Mutating a nanobody against a MarR family regulator

The target, a MarR family transcriptional regulator from Eubacteriales: MKNIGKMIHVIDVKLKRKIDRLADEYNLTLIQFIAMEHIFIASKKGDVFQRDLEAALDVRRSTISNVLGILENKGYIRRESVVCDARLKKLVLTSAGESTFIEFEQRLAQDEAQDFQVFTDDEMETLLRLLKRLSETIK

The starting nanobody: QVQLVESGGGLVQPGRSLRLSCAASGYTVSNKAMAWYRQAPGKQRELVASILPSGRTSYADSVKGRFTISRDNGKNTVYLQMNSLKPEDTAVYYCNVQGGDYWGQGTQVTVSS

Predicted structure:
């Protein structure tokens, strides 16, 4: 009987280490990239606000405020007034932020594809399906 | 320690050009996202131009078509070519890793008629 939980943990540690080394080339942490990812994707559906990230990332308000402040200082995001209410500030990726996110995602996808070359396409499809089911079951 | 030294600033007339240099020690500029920032009196520091590890560049709207960021990996140096300078470009210019926390003294650029 396999120790699946320990195996998942070991794999997670290895993958996180690789992602952290890649993110360091852009002087960003993983959570900063995840925040940028959410802003990039969600902005296509409508305006994005800080509380949307709080909910989506399941983090404390102080944590997300710090992340957004760092991203703004780095020039990756800016805050824009909403047309119907000048007090509301939506989050928008800057040109530099968008370019940085797109390049990081491309390199991460390339690295991931290299790591998973050991599987056939069918095996990968099955693995993704099983991991998704497990993820939705664990609370 | 890590040092970034900006140079090449000066006083110039509108329409002229300047080339800023950023010499790095303790970093390898080819493996990092590098950027130029500027800060005018009474304003927040703003990102002007960036160059990614891939060589991809991006620019603030106010400088697109006029400024060019580049790097010379052999000299471990990042450059900002500033053409068609305007009075609005007057600021202290800083080089850094994109999003770095430590700032040197910068180099002053003054564009005055």
């Amino acid at each position: 009987m396999k120790n699946i939980g320990k195996m998942i943990h070991v794999i997670d540690v290895k993958l996180k280490r690789k992602i952290d080394r890649l993110a360091d080339e852009y002087n960003l942490t993983l959570i900063q990239f995840i925040a940028m990812e959410h802003i990039f994707i969600a902005s296509k559906k409508g305006d994005v606000f800080q509380r949307d990230l709080e909910a989506a990332l399941d983090v404390r308000r102080s944590t997300i405020s710090n992340v957004l402040g760092i991203l703004e200082n780095k020039g990756y995001i800016r805050r824009e007034s909403v047309v119907c209410d000048a007090r509301l500030k939506k989050l928008v990726l800057t040109s530099a932020g968008e370019s940085t996110f797109i390049e990081f995602e491309q390199r991460l996808a390339q690295d991931e594809a290299q790591d998973f070359q050991v599987f056939t396409d069918d095996e990968m499809e099955t693995l993704l399906r099983l991991l998704k089911r497990l993820s939705e079951t664990i609370k | 320690q890590v040092q970034l030294v900006e140079s090449g600033g000066g006083l110039v007339q509108p329409g002229r050009s300047l080339r800023l240099s950023c010499a790095a020690s303790g970093y390898t500029v080819s493996n990092k996202a590098m950027a130029w920032y500027r800060q005018a009196p009474g304003k927040q520091r703003e990102l002007v131009a960036s160059i990614l590890p891939s060589g991809r560049t991006s620019y603030a709207d106010s400088v697109k078509g006029r400024f060019t960021i580049s790097r010379d990996n052999g000299k471990n140096t990042v450059y900002l070519q500033m053409n068609s300078l305007k009075p609005e470009d007057t600021a202290v210019y800083y080089c850094n890793v994109q999003g770095g926390d430590y700032w040197g003294q910068g180099t002053q650029v003054t564009v005055s008629s």

The site comprises the target's helical residues D24 to Y26, N73, K74, S95, A96, S99, T100, E103 and R107, with loop residues N27, G75 and Y76. Initially, the nanobody's CDR1 faces D24 to Y26, CDR2 reaches Y26 and the helix bearing E103, CDR3 meets N27, Y76 and T100, and the framework touches K74 and G75. Numbering is sequential along each chain, rather than an antibody scheme.

All structures here are predictions, and every binding outcome is computed from their interfaces rather than measured. Mutations are always in the nanobody, and each variant is compared with the template, the best design so far.

1. P53W+R56L is predicted to diminish binding. In CDR2, P53 rests against the target's Y26, while R56 only grazes its S99, E103 and Q106. The variant cannot be placed reliably, so its contacts are unknown, though tryptophan may be too large for the proline's niche. The template stays.

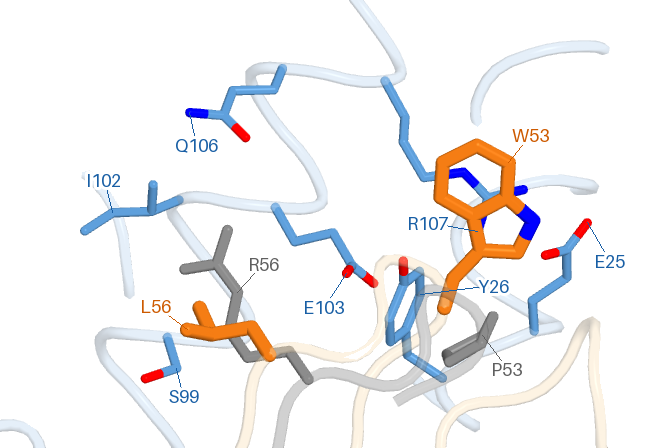
P53W+R56L near target Y26, S99, E103 and Q106, with old side chains in gray, new ones in orange and target residues in blue. Only one of the repeated predictions is pictured each time, with dashes for its possible hydrogen bonds; the text follows the consensus of the predictions, so the two can differ.

2. With L52Y+R56N, predicted affinity increases. Y52 keeps the leucine's packing on target Y26, S99 and E103 and adds T100. N56 packs against E103 and hydrogen-bonds to it, suggesting that a short amide suits this carboxylate better than the loosely engaged arginine. Either mutation could be responsible, and both enter the template.

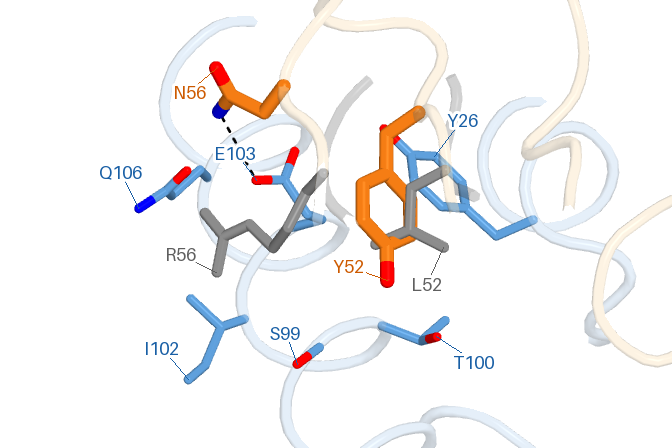
L52Y+R56N beside target Y26, S99, T100 and E103.

3. Y52L+V97N is more likely to bind, by the model. The restored leucine covers the same four target residues, so the aromatic ring seems dispensable. In CDR3, V97 only brushes the target's N27, whereas N97 hydrogen-bonds to it through its backbone. Framework contacts with target K74 and G75 return, although the nanobody's K32 loses its salt bridge to D24. The new template is the starting sequence with R56N+V97N.

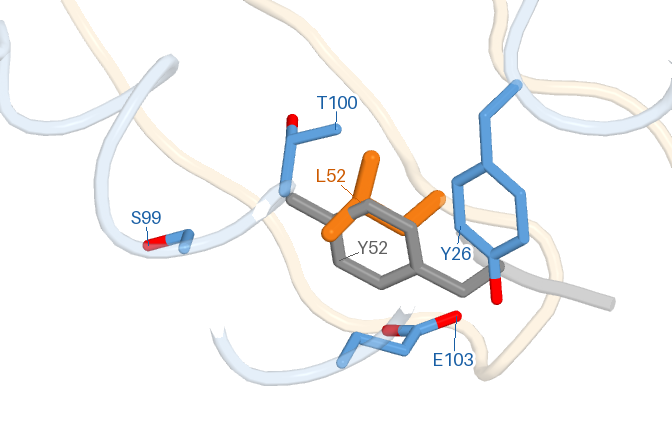
Y52L among target Y26, S99, T100 and E103.

4. Computed binding goes down sharply with P53L+Y59F. L53 lies against the target's E25 and Y26 as proline does, and position 59 remains at the fringe of target S95. However, the nanobody's A33 loses its packing on Y26. Proline's rigid ring may help the two loops fit around that tyrosine, though one lost contact hardly explains so large a drop. Neither mutation is kept.

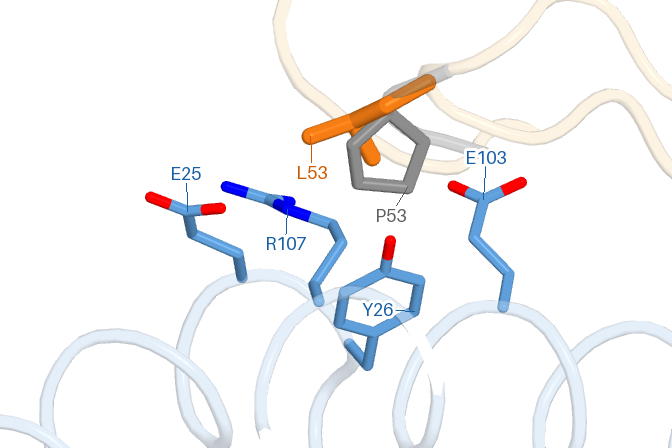
P53L next to target E25 and Y26.

5. N31H+A33R+L52K is expected to hurt greatly and is discarded. In the template, N31 skims the target's E25, A33 forms a backbone-to-backbone hydrogen bond with it, and both A33 and L52 pack on Y26. No dependable complex emerges for the variant. Two long, charged side chains plausibly fit poorly where compact nonpolar ones meet that ring.

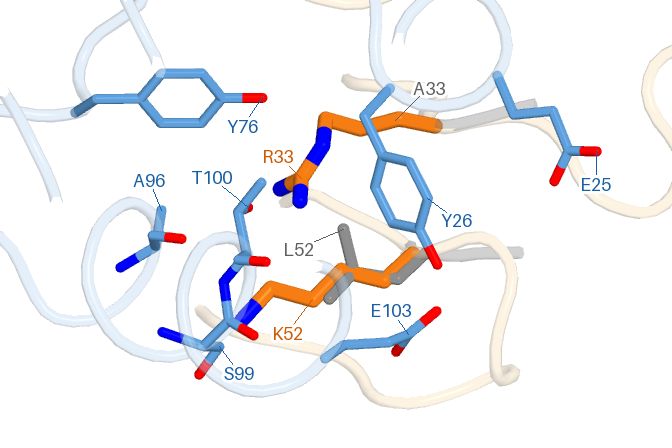
A33R+L52K near target E25, Y26 and E103, with the variant laid onto the earlier design's pose.

6. A33M+G99Y is far less likely to bind, by the model, and the template stands. Both mutations add bulk, one at the alanine against target E25 and Y26, the other at a CDR3 glycine just within reach of target K74. The binding mode becomes uncertain. Methionine preserves the nonpolar character of position 33, so size may be the difficulty there.

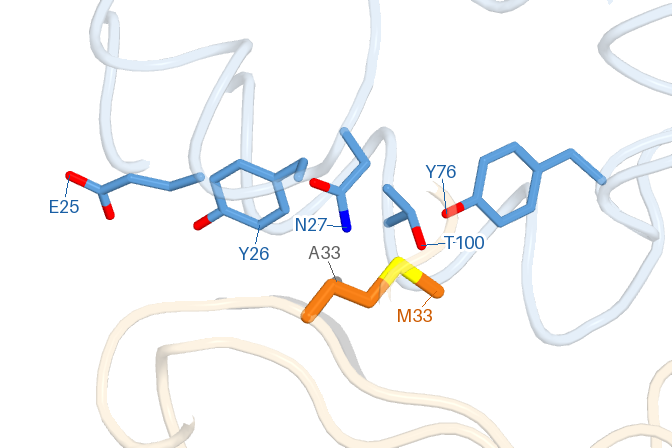
A33M near target E25, Y26 and N27.

7. Predicted affinity decreases with S54Y+G100D. S54 hydrogen-bonds to the target's E103 through both side chain and backbone, while Y54 gives up those bonds and leans on R107. D100 finds no lasting partner where glycine lightly touches target N27 and K74. The nanobody's K32 regains its salt bridge, but that apparently cannot offset losing a small hydroxyl donor beside E103. The pair is dropped.

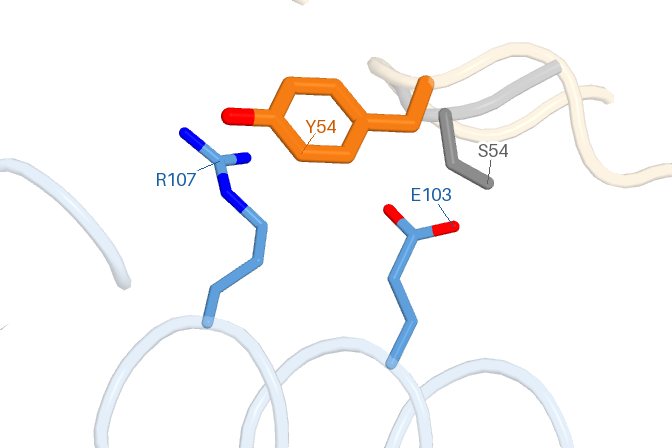
S54Y with target E103 and R107.

8. N31M+P53M is predicted to diminish binding greatly and is not retained. M31 loses the asparagine's faint contact with target E25, while M53 keeps the proline's partners and extends to R107. Meanwhile CDR1 loosens: K32 no longer packs on E25, and A33 loses both its backbone bond and its contact with Y26. As in variant 4, a longer residue at 53 accompanies a poorer fit at A33.

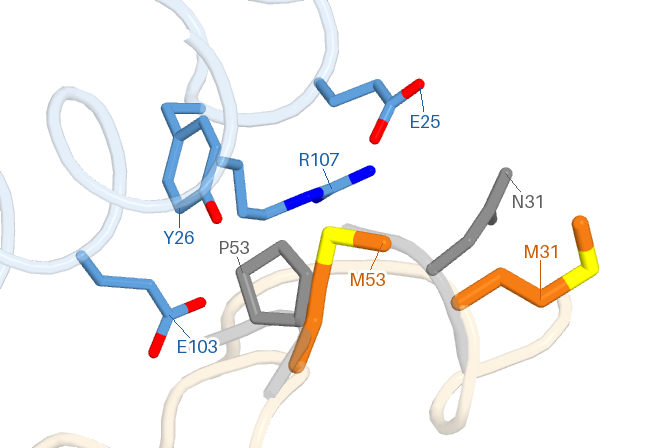
N31M+P53M near target E25, Y26 and R107.

9. For S50Y+Y59K+G99A, computed binding goes down steeply, leaving the template unchanged. The original residues make only glancing contacts, S50 with target A96, Y59 with S95 and G99 with K74. The variant has no trustworthy placement, so contacts cannot identify the cause. A lightly touching residue may still lack room to grow.

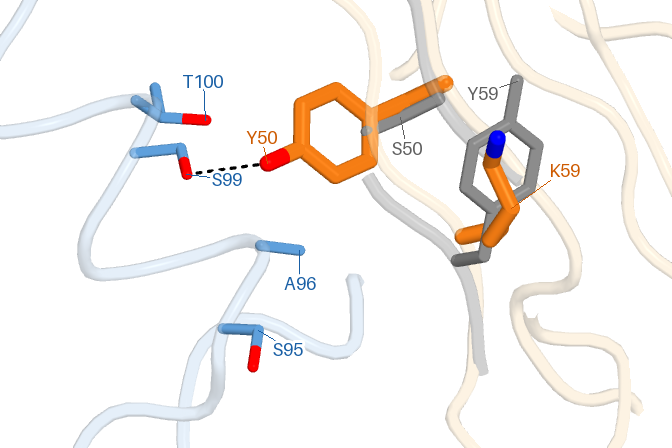
S50Y+Y59K near target S95, A96 and S99.

10. K32H+Q98W is expected to hurt badly and is set aside. In the template, K32 lies against the target's E25 and Q98 against its Y76. The model cannot settle on an arrangement for the variant. Histidine largely removes a positive charge near an acidic patch, and tryptophan may crowd the space beside Y76.

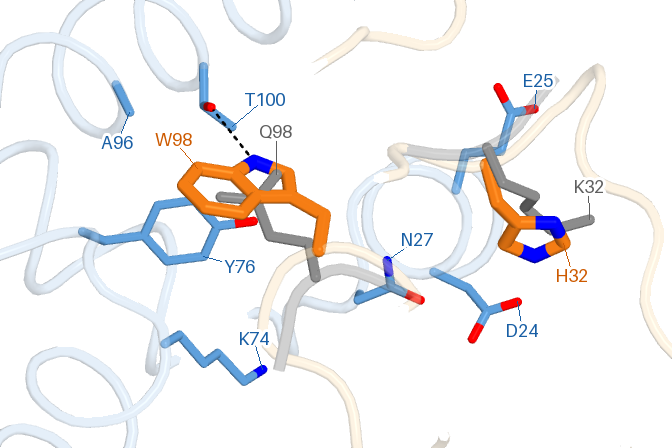
K32H+Q98W near target D24, E25, K74 and Y76.

11. Predicted affinity decreases markedly with A33R+L52T+S58L, and none of the three is adopted. Arginine again replaces the alanine against target Y26, threonine shortens the leucine spanning Y26 and the E103 helix, and leucine enlarges the serine on target A96. Without a reliable structure, crowding and lost nonpolar contact are only possible explanations.

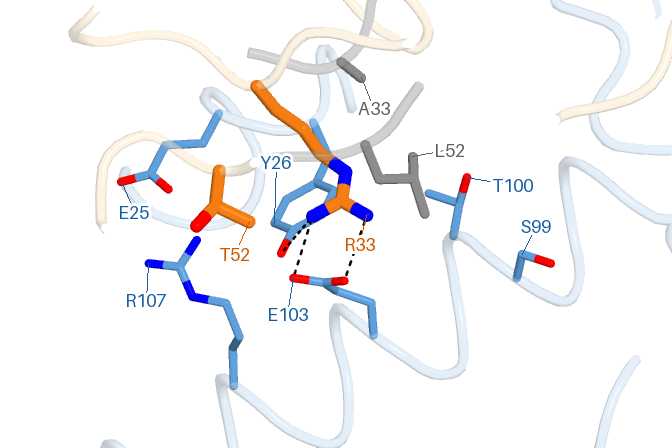
A33R+L52T near target Y26, S99, T100 and E103.

12. K32R+Y59Q+Q98N is predicted to boost binding. Where lysine only packs on target E25, R32 forms a salt bridge with D24 and hydrogen-bonds to its backbone, a natural role for a guanidinium group with several donors. N98 trades glutamine's packing on target Y76 for hydrogen bonds with Y26, K74 and Y76. Q59 makes no steady contact, and N97 loses its bond to target N27. The new polar contacts probably outweigh that loss, and all three mutations join the template.

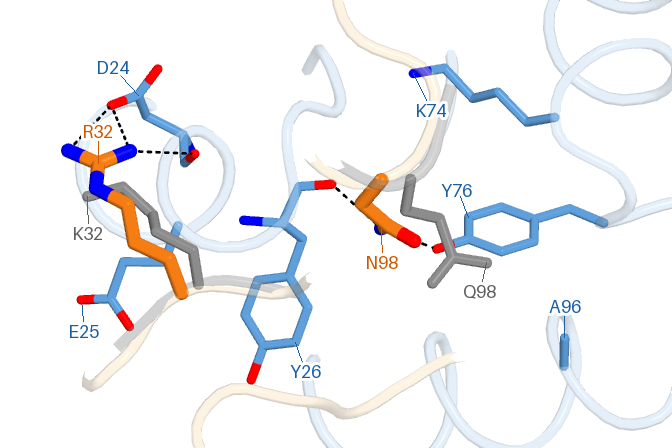
K32R+Q98N among target D24, Y26, K74 and Y76.

13. N31W+G99S is much less likely to bind, by the model. W31 hardly engages target E25, like the asparagine before it, and S99 now presses on target N27. The nanobody's N98 loses its bond to the Y26 backbone and S58 leaves A96, yet R32 and N97 gain bonds to N27. These mixed changes do not explain the size of the drop, although CDR3 may need glycine's flexibility. The template is unchanged.

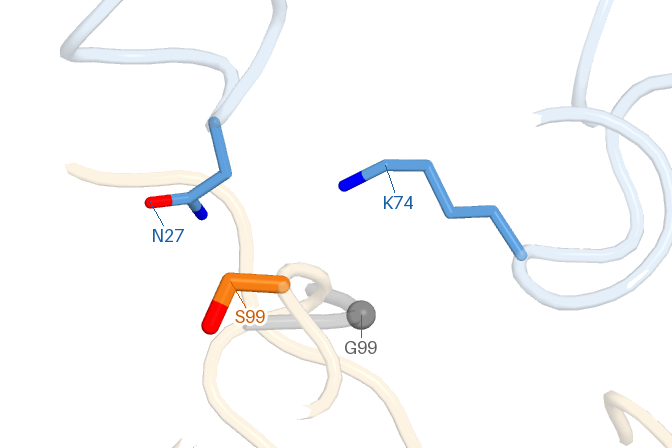
G99S beside target N27 and K74.

14. Computed binding goes up with S50T+N98T. T50, like serine, only grazes target A96. T98 keeps the backbone bond to target K74 and exchanges the asparagine's bonds to Y26 and Y76 for one to N27, while N97 recovers its own bond to N27. A short hydroxyl side chain may seat CDR3 better there, though the two mutations are not tested separately. Both are carried forward.

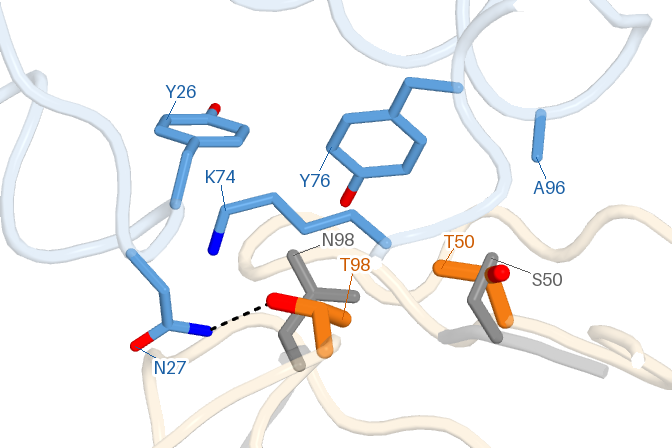
S50T+N98T near target N27, K74, Y76 and A96.

15. N97V+T98L is expected to hurt substantially. V97 merely packs on target N27. L98 rests on Y76 and bonds to N27 through its backbone, but lacks the threonine's side-chain bond and its link to K74. The nanobody's Y37 also releases K74, and L52 loses T100. Nonpolar side chains seem ill suited to this polar patch, and both are rejected.

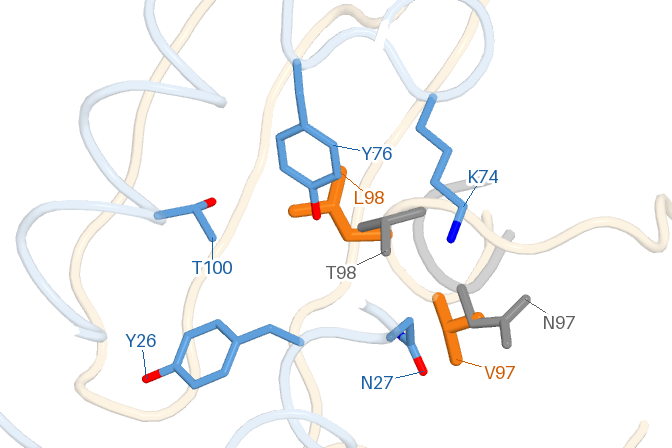
N97V+T98L near target N27, K74 and Y76.

16. With N31T+N97V, predicted affinity decreases strongly, so the template stays. T31 remains marginal to target E25, and V97 again replaces a backbone hydrogen bond to N27 with packing. At target K74, T98 loses its bond and Y37 its packing. The echo of variant 15 points toward valine altering how CDR3 sits, although N31T may contribute.

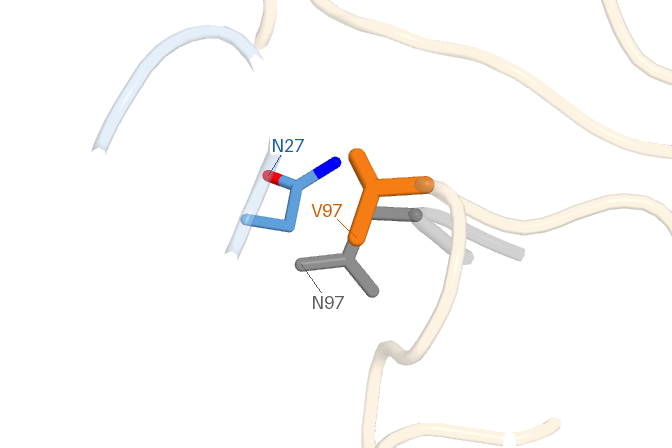
N97V beside target N27.

The best design is variant 14, which differs from the start by K32R+S50T+R56N+Y59Q+V97N+Q98T. It has a confidently modelled interface and is predicted to bind far better than the starting nanobody.

Its sequence: QVQLVESGGGLVQPGRSLRLSCAASGYTVSNRAMAWYRQAPGKQRELVATILPSGNTSQADSVKGRFTISRDNGKNTVYLQMNSLKPEDTAVYYCNNTGGDYWGQGTQVTVSS

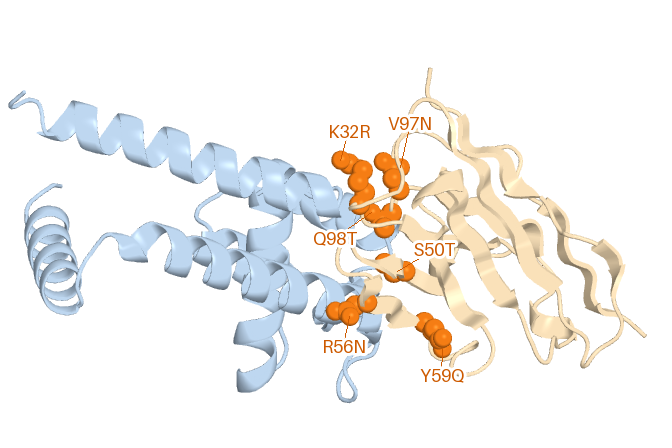
The final complex, with the target in pale blue, the nanobody in pale orange and side chains that differ from the start as orange spheres.

The predictions favor a compact nonpolar center around the target's Y26, supplied by the nanobody's A33, P53 and L52, with the leucine also covering S99, T100 and E103. Around it they favor well-placed polar groups: arginine at 32 for target D24 and N27, serine at 54 and asparagine at 56 for E103, and asparagine at 97 and threonine at 98 for N27 and K74. Framework Y37 and L47 complete the interface at target K74 and G75.

They disfavor larger residues at nanobody positions 33, 53 and 54, nonpolar replacements at 97 and 98, and giving up G99. Every variant altering N31 also fares much worse despite its faint contact. Because mutations always come in groups, these preferences are inferences, but together they suggest short side chains at the center and hydrogen-bond partners at the edges.